# Designing a nanobody against virginiamycin B lyase

This site on virginiamycin B lyase from Verrucomicrobiota poses a problem of mixed chemistry. Its strands present phenylalanines and isoleucines, while the adjoining loops bring threonines, a glutamine and a positively charged arginine. A binder has to cover the greasy surface while accommodating the polar groups around it.

The target sequence, which may be one domain of the protein, is: MPFSIANGPDGNIWFTQRFTQQIGKITPTGQFTFYPIPSTAEQIAPGFGNNLLFTEFGSNRVAKITTDGVVTESPEIPNSGPTGIVTGPSRQVWFLGYASNRVYRIAFSH

The starting nanobody (VHH) is: EVQLVESGGGLVQAGGSLRLSCVASGILSISGFMAWYRQPPGNERDWVATILFEKLLYADSVKGRFTVSRDNAKNTLYLQMNSLEPEDTATYYCWDVANNIWGQGTLVTVSS

Predicted structure:
């Protein structure tokens, strides 16, 4: 199973781990930081502003994490099995539901 | 039942060289995101080097002396250590960052 990485807006590389409930980041000089998340992340991508987006395949959710580590989850999107996630025009978030064979468009709120 | 095993440590004189190996056991393949750390006696673990796919990062204290490489066919990560100094004395650990698995370490002692 591959892990996922993304460039963060903070200049760090953000990444998932296969068997943990955390999101990691590494600075250009090699320093690691880890933030707990509610469920194991599948894929991570840059978000809008100072955040990143990630998918929780097993819990059928998508989430965002600020560069300071504050996590916000969507409600469960039943039977979605999210994998790919990206930002789109007009500040929309798009993701692939692998289990449902659908493309979703959502907005996150605080 | 899945573990990383470091080897190649030992006693070496200052100025010498050692090559450490880190082999994954079981069905695990080492990931594209690996790191080396070391723990000097009585101290915390210090970062030594990271390999993320083709990107290599080194701590300032080892740049130019240590080289990380990987042999995917042998499922092995290497740390080539040249121009060793007594300050390099430590237990060396490999870490598969993507899988969050640490090895048990191999001791390197550099005598003056």
């Amino acid at each position: 199973m591959p892990f996922s990485i993304a460039n963060g807006p903070d200049g760090n590389i953000w990444f998932t781990q296969r068997f943990t409930q955390q999101i990691g980041k590494i600075t250009p000089t090699g320093q690691f930081t880890f933030y707990p998340i509610p469920s194991t992340a599948e894929q991570i991508a840059p978000g809008f502003g100072n955040n990143l987006l990630f998918t929780e395949f097993g819990s059928n959710r998508v989430a965002k994490i600020t560069t300071d580590g504050v996590v916000t989850e969507s409600p469960e999107i039943p039977n979605s099995g999210p994998t790919g996630i990206v930002t789109g025009p007009s500040r929309q978030v798009w993701f692939l539901g692998y289990a449902s064979n659908r493309v979703y468009r959502i907005a996150f709120s605080h | 039942e899945v573990q990383l095993v470091e080897s190649g440590g030992g006693l070496v004189q200052a100025g010498g060289s050692l090559r450490l190996s880190c082999v994954a056991s079981g069905i695990l393949s080492i990931s594209g995101f690996m790191a080396w750390y070391r723990q000097p006696p009585g101290n915390e673990r210090d970062w030594v080097a990271t390999i993320l796919f083709e990107k290599l990062l080194y701590a300032d204290s080892v740049k130019g002396r240590f080289t990380v490489s990987r042999d995917n066919a042998k499922n092995t990560l290497y740390l080539q250590m040249n121009s060793l100094e007594p300050e390099d004395t430590a237990t060396y650990y490999c870490w598969d960052v993507a899988n969050n698995i640490w090895g048990q370490g191999t001791l390197v002692t550099v005598s003056s």

Every structure and outcome here comes from computation, and no affinity has been measured. Residues are numbered sequentially along each chain, without an antibody numbering scheme.

In the starting model, binder Phe33 of CDR1 lies against target Phe3, Phe15, Ile26 and Phe32. In CDR3, Trp95 and Val97 also meet target phenylalanines, and residues 97 to 100 run beside target Gln17, Arg18 and Thr20. CDR2 reaches target Phe3 and Pro28, and framework Trp47 rests on target Thr29 and Gly30. Each step applies script-chosen mutations to the current lead, meaning the best design so far.

## CDR3 and the hydrophobic patch

Step 1 makes A98L in CDR3, and predicted affinity rises. Binder Ala98 touches target Phe3 and shares a backbone hydrogen bond with target Arg18. Leucine keeps both and also reaches target Phe15, so it probably buries more aromatic surface, although several neighboring contacts shift as well. This variant becomes the current lead.

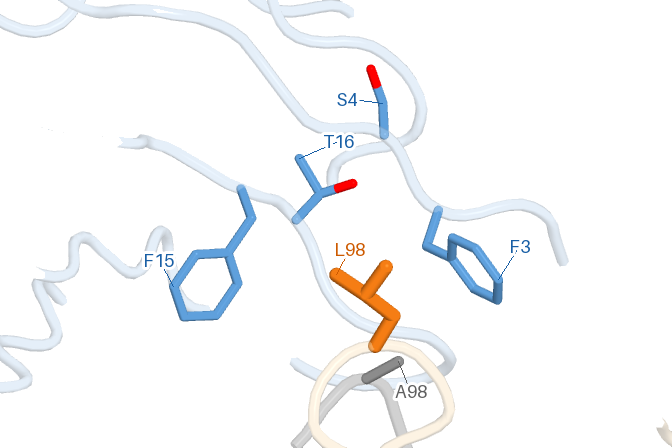
A98L beside target Phe3 and Phe15, with the old side chain gray, the new one orange and target residues blue. Throughout, dashed lines are the polar contacts of just the one model drawn; a bond that most other predictions lack is treated as absent in the text.

Step 2 tries L28I/L57E, which is expected to be a much weaker binder. Binder Leu28 in CDR1 has no consistent partner, whereas Leu57 in CDR2 leans on target Thr29. The variant cannot be placed reliably on the target. Desolvating a glutamate there may be costly, but the two mutations are not separated, and neither is kept.

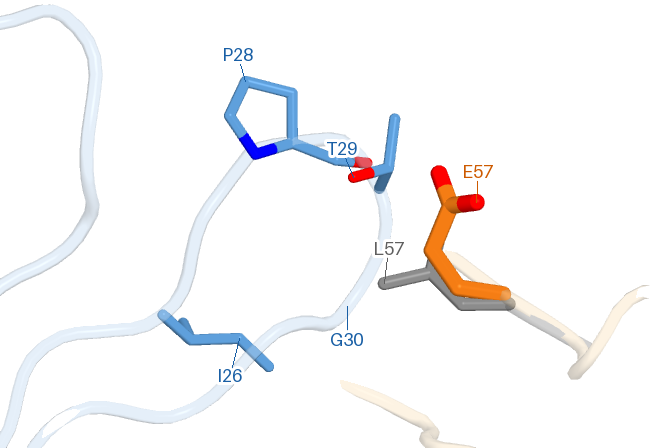
L57E near target Ile26, Pro28, Thr29 and Gly30.

With F33V/L52E in step 3, predicted affinity falls sharply. In the current lead, Phe33 covers target Phe15, Ile26 and Phe32, and CDR2 Leu52 meets target Ile13. No convincing complex emerges for the variant. Valine could leave a cavity, and glutamate brings charge to a nonpolar surface, so either or both may be responsible.

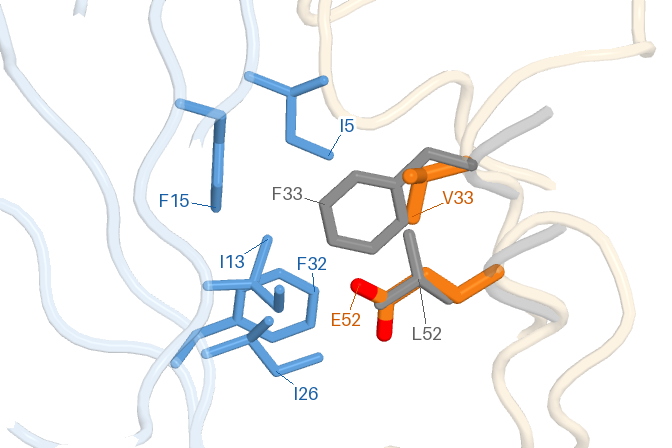
F33V/L52E laid onto the earlier design's pose, with target Ile13, Phe15, Ile26 and Phe32.

## Target Arg18 and the rim of the site

Step 4 introduces N99R in CDR3, and the result is expected to be a weaker binder. Both side chains lie against target Phe3 and Arg18, but arginine puts its positive charge close to that of Arg18. Repulsion is the likely cost. Binder Leu52 and Phe53 also lose touch with target Ile13 and Ile5, respectively, and new contacts elsewhere do not compensate.

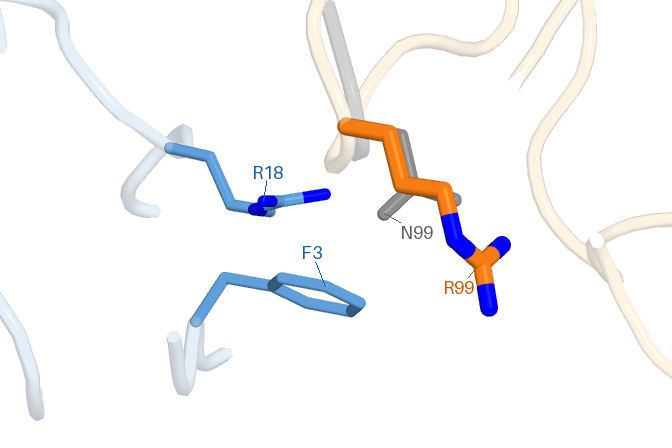
N99R next to target Phe3 and Arg18.

In step 5, S31R in CDR1 brings a large fall in predicted affinity. Binder Ser31 only grazes target Phe3, and arginine finds no lasting partner, while binder Thr50 gains a contact with target Ile26. These small changes do not explain so large a loss. Ser31 stays.

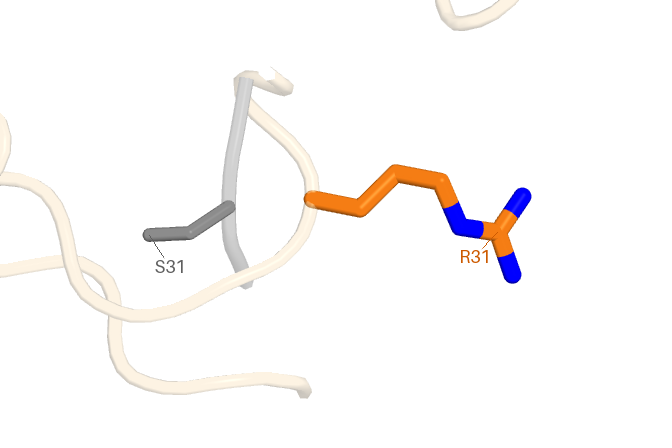
S31R with the old binder laid onto the new pose and no target residue near enough to draw.

Step 6 combines S31Q/K55I, and predicted affinity again falls steeply. Like Ser31, binder Lys55 in CDR2 is peripheral, just brushing target Pro28. The variant has no dependable binding geometry to inspect. Alongside step 5, this suggests that position 31 prefers a small residue, though K55I may contribute.

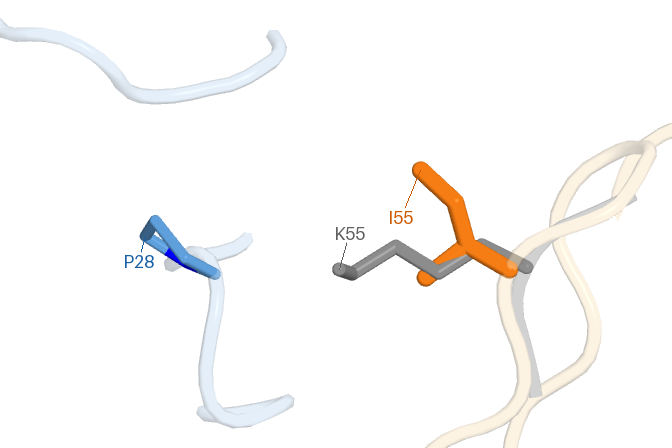
K55I beside target Pro28.

Step 7, L98A/N99R, is expected to give a far weaker binder. It removes the leucine that reaches target Phe15 and again places arginine by target Arg18, and the model settles on no clear pose. Because N99R alone does less predicted harm, the comparison supports the value of binder Leu98. The current lead still carries only A98L.

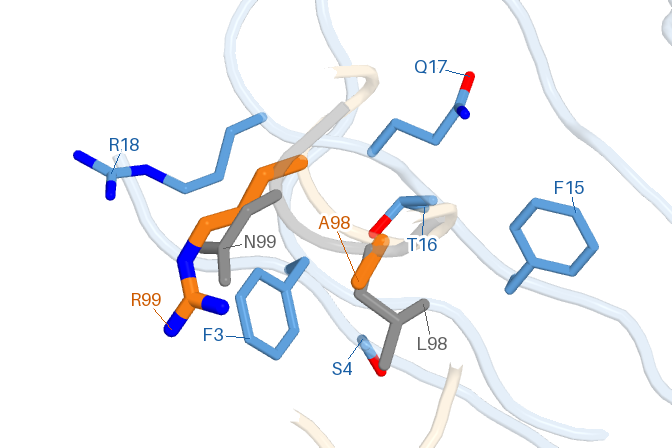
L98A/N99R laid onto the earlier design's pose, with target Phe3, Phe15, Gln17 and Arg18.

## The aromatic center and its polar border

Predicted affinity falls with F33M/K55M in step 8. Binder Met33 retains the contacts with target Phe15 and Phe32 but misses Ile26, which binder Thr50 now touches. Met55 loses the faint contact with target Pro28, and binder Phe53 and Asn99 let go of target Ile5 and Phe3, respectively. Flexible methionine may fill the center less snugly, but its effect is not isolated.

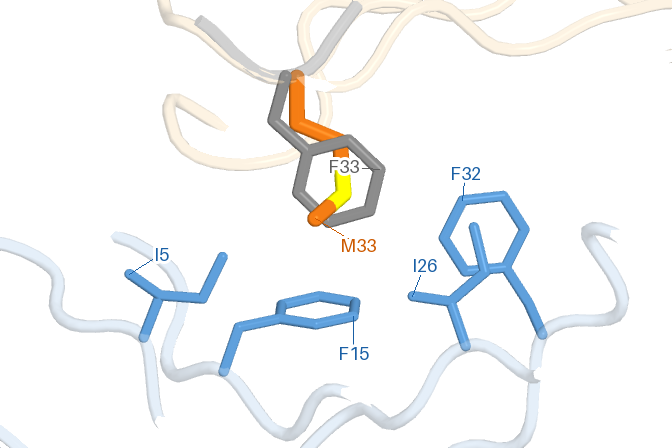
F33M among target Ile5, Phe15, Ile26 and Phe32.

Step 9 makes F33Y/N100T, and predicted affinity falls a long way. Tyrosine adds a hydroxyl to a ring surrounded by nonpolar target residues, while threonine replaces the CDR3 asparagine lying against target Gln17 and Thr20. Burying an unpaired hydroxyl is a plausible penalty, but there is no trustworthy pose to confirm it, and threonine could share the blame.

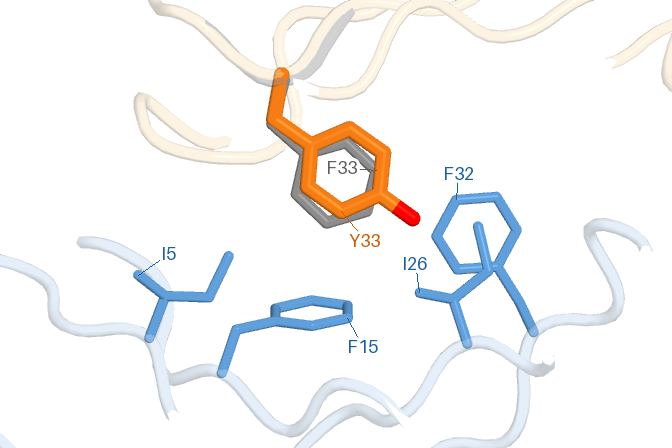
F33Y laid onto the earlier design's pose, with target Ile5, Phe15, Ile26 and Phe32.

N100D, in step 10, is expected to make a weaker binder. Aspartate keeps the contacts with target Gln17 and Thr20 and adds a hydrogen bond to Thr20, while binder Leu57 slips off target Thr29. The new bond may not repay the cost of partly stripping water from a charged group. None of the mutations from steps 8 to 10 is carried forward.

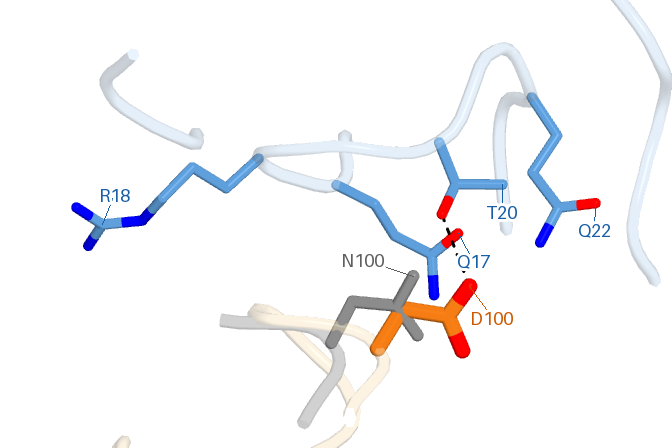
N100D near target Gln17, Arg18, Thr20 and Gln22.

## CDR2 and the turn at target Pro28

Step 11 makes L28S/L57W, and predicted affinity rises. Binder position 28 has no stable target contact before or after. At position 57, leucine meets only target Thr29, whereas tryptophan spreads across Ile26, Pro28, Thr29 and Gly30 and hydrogen-bonds to the Pro28 backbone. An indole offers both a broad face and an NH donor, which appears to suit this turn. Binder Trp47 loses its contact with target Gly30, and binder Asn100 those with Gln17 and Thr20, yet both mutations enter the current lead.

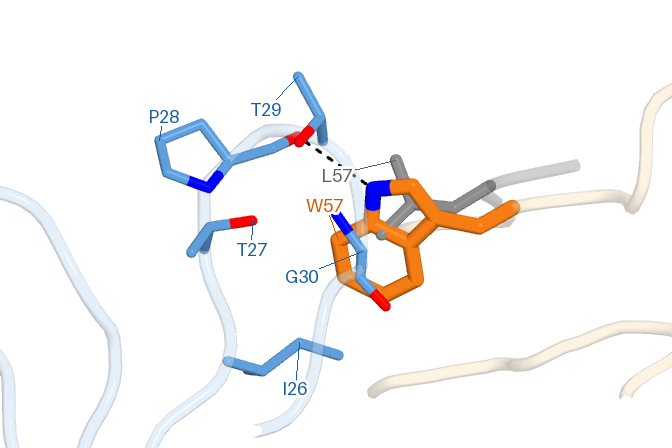
L57W against the target stretch from Ile26 to Gly30.

With W57S/W95V in step 12, the design is expected to be a much weaker binder. Serine is too short to span the turn as Trp57 does, and valine offers far less surface than binder Trp95, which covers target Phe32 and Phe34. No reliable complex is predicted, and the loss cannot be divided between the two mutations.

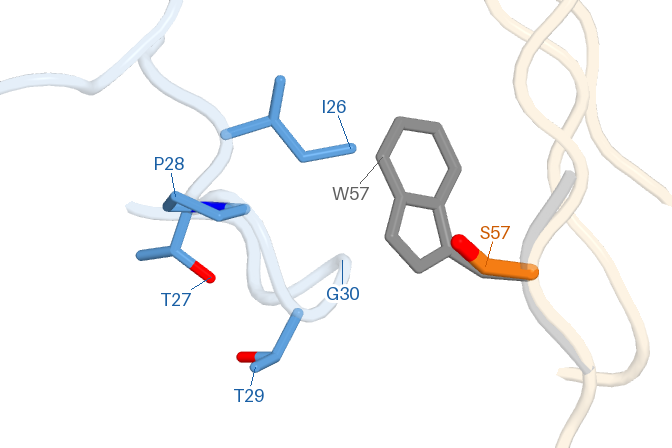
W57S laid onto the earlier design's pose, with target Ile26 through Gly30.

Step 13 tests W57A alone, and predicted affinity falls sharply. Alanine only skims target Thr29 and Gly30, giving up the packing on Ile26 and Pro28 along with the hydrogen bond. This single mutation shows how heavily the modelled interface depends on the side chain of binder Trp57.

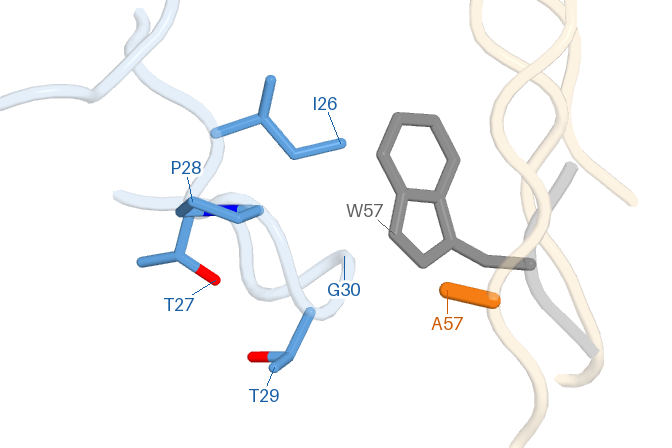
W57A beside target Ile26, Pro28, Thr29 and Gly30.

Step 14 restores leucine with W57L, and the fall in predicted affinity is also large. Leucine is hydrophobic but lacks the flat ring and the donor for the target Pro28 backbone, and the variant finds no well-defined pose. Since binder Ser28 is still present, the gain in step 11 is best credited to Trp57, which stays.

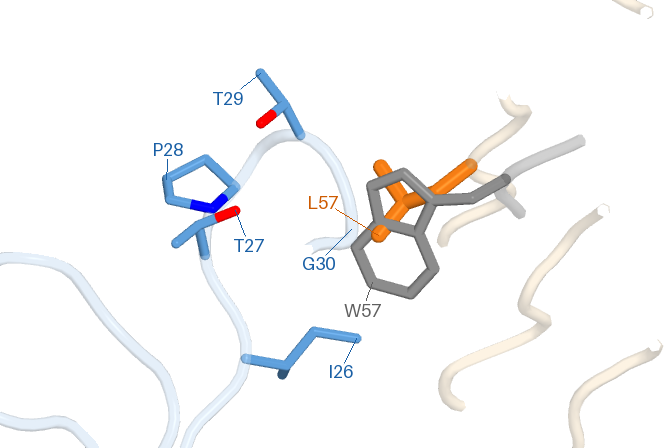
W57L with target residues Ile26 through Gly30.

## The strand surface and neighboring loops

Step 15, L52Y/W95M, is expected to yield a far weaker binder. A bulkier, more polar ring replaces the leucine on target Ile13, and a flexible chain replaces the indole on target Phe32 and Phe34. Crowding at one site and lost coverage at the other are both possible, but the pose is too uncertain to tell. Both mutations are dropped.

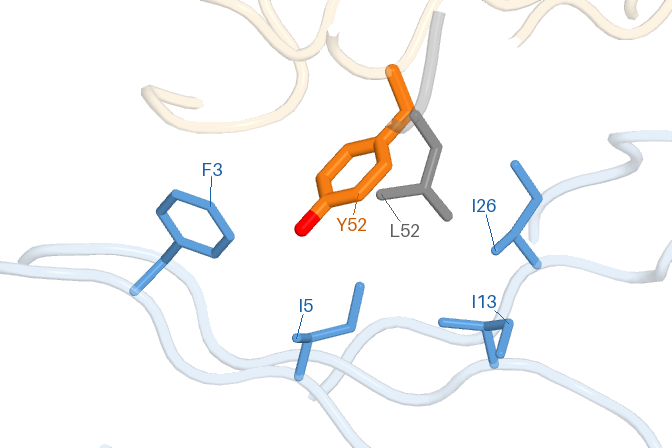
L52Y near target Phe3, Ile5, Ile13 and Ile26.

Step 16, F33L/N99Y, is expected to yield a stronger binder. Leu33 preserves the contacts with target Phe15, Ile26 and Phe32, so this binder position need not be aromatic. Binder Asn99 at this stage touches only target Phe3, while Tyr99 also lies against Arg18 and forms a backbone hydrogen bond to it. A neutral ring may suit that arginine by offering surface without repulsion. Binder Ala35 also gains contact with target Phe32, and binder Trp47 with Gly30 and Gln31. Neither mutation can take sole credit, and both join the current lead.

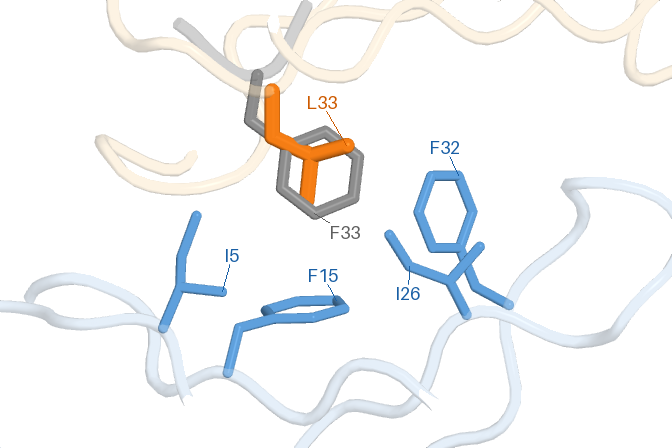
F33L among target Ile5, Phe15, Ile26 and Phe32.

In step 17, L52A/Y99I lowers predicted affinity. Binder Ala52 still reaches target Ile13, and Ile99 keeps the interactions with target Arg18 but trades Phe3 for Met1. The center rearranges too: among other shifts, binder Leu33 gains target Ile5 but leaves Ile26 and Phe32, and binder Ala35 also leaves Phe32. The smaller side chains may together seat the nanobody less well, and the current lead is unchanged.

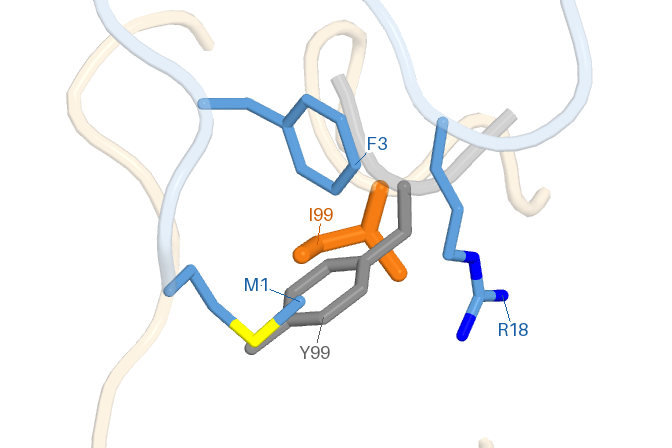
Y99I beside target Met1, Phe3 and Arg18.

Step 18 makes T50S/L52F in CDR2, and predicted affinity falls steeply. Binder Thr50 hydrogen-bonds to the backbone of target Gly30 and rests on Phe32. Serine keeps the hydroxyl but lacks the methyl group, and phenylalanine may be too bulky for Leu52's place on target Ile13. Without a credible pose, both explanations remain tentative. Neither mutation is kept.

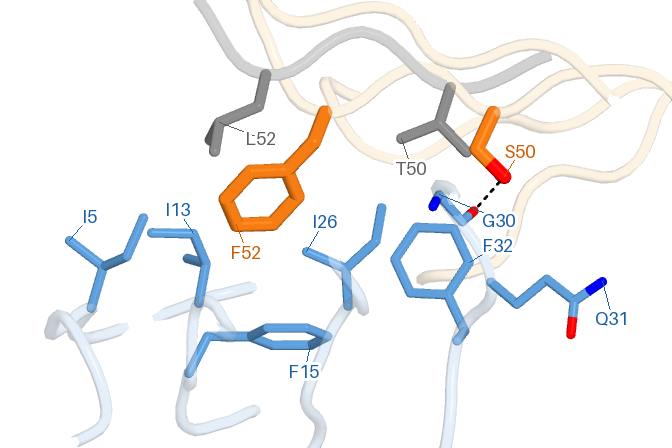
T50S/L52F with target Ile13, Ile26, Gly30 and Phe32.

## The whole interface

The best design overall comes from step 16 and carries L28S/F33L/L57W/A98L/N99Y. It is expected to be a much stronger binder than the starting nanobody, and its interface is modelled with confidence.

Its sequence is: EVQLVESGGGLVQAGGSLRLSCVASGISSISGLMAWYRQPPGNERDWVATILFEKLWYADSVKGRFTVSRDNAKNTLYLQMNSLEPEDTATYYCWDVLYNIWGQGTLVTVSS

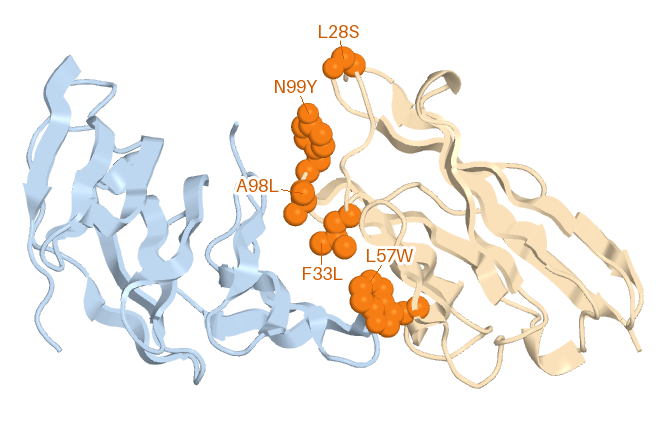
The final complex, with the target pale blue, the binder pale orange and side chains that differ from the start as orange spheres.

The predictions favor a closely fitted nonpolar center. Binder Leu33, Trp95, Val97 and Leu98 together cover target Phe3, Phe15, Phe32 and Phe34. Leucine does better than alanine at position 98, and position 33 accepts leucine or phenylalanine. Leu52 and Trp95 are worth keeping, although their replacements are tested only alongside other mutations.

At the edges, the predictions favor uncharged residues that combine packing with hydrogen bonding. The clearest case is binder Trp57 on the target's Pro28 turn. Binder Thr50 against target Gly30 and Phe32, and binder Tyr99 against target Phe3 and Arg18, fit the same pattern on less direct evidence.

The single mutations argue against a smaller side chain at binder position 57, arginine at 31, aspartate at 100, and positive charge at 99 beside target Arg18. The paired mutations suggest, less firmly, keeping new charges and hydroxyls off the hydrophobic patch and aromatic bulk out of binder position 52.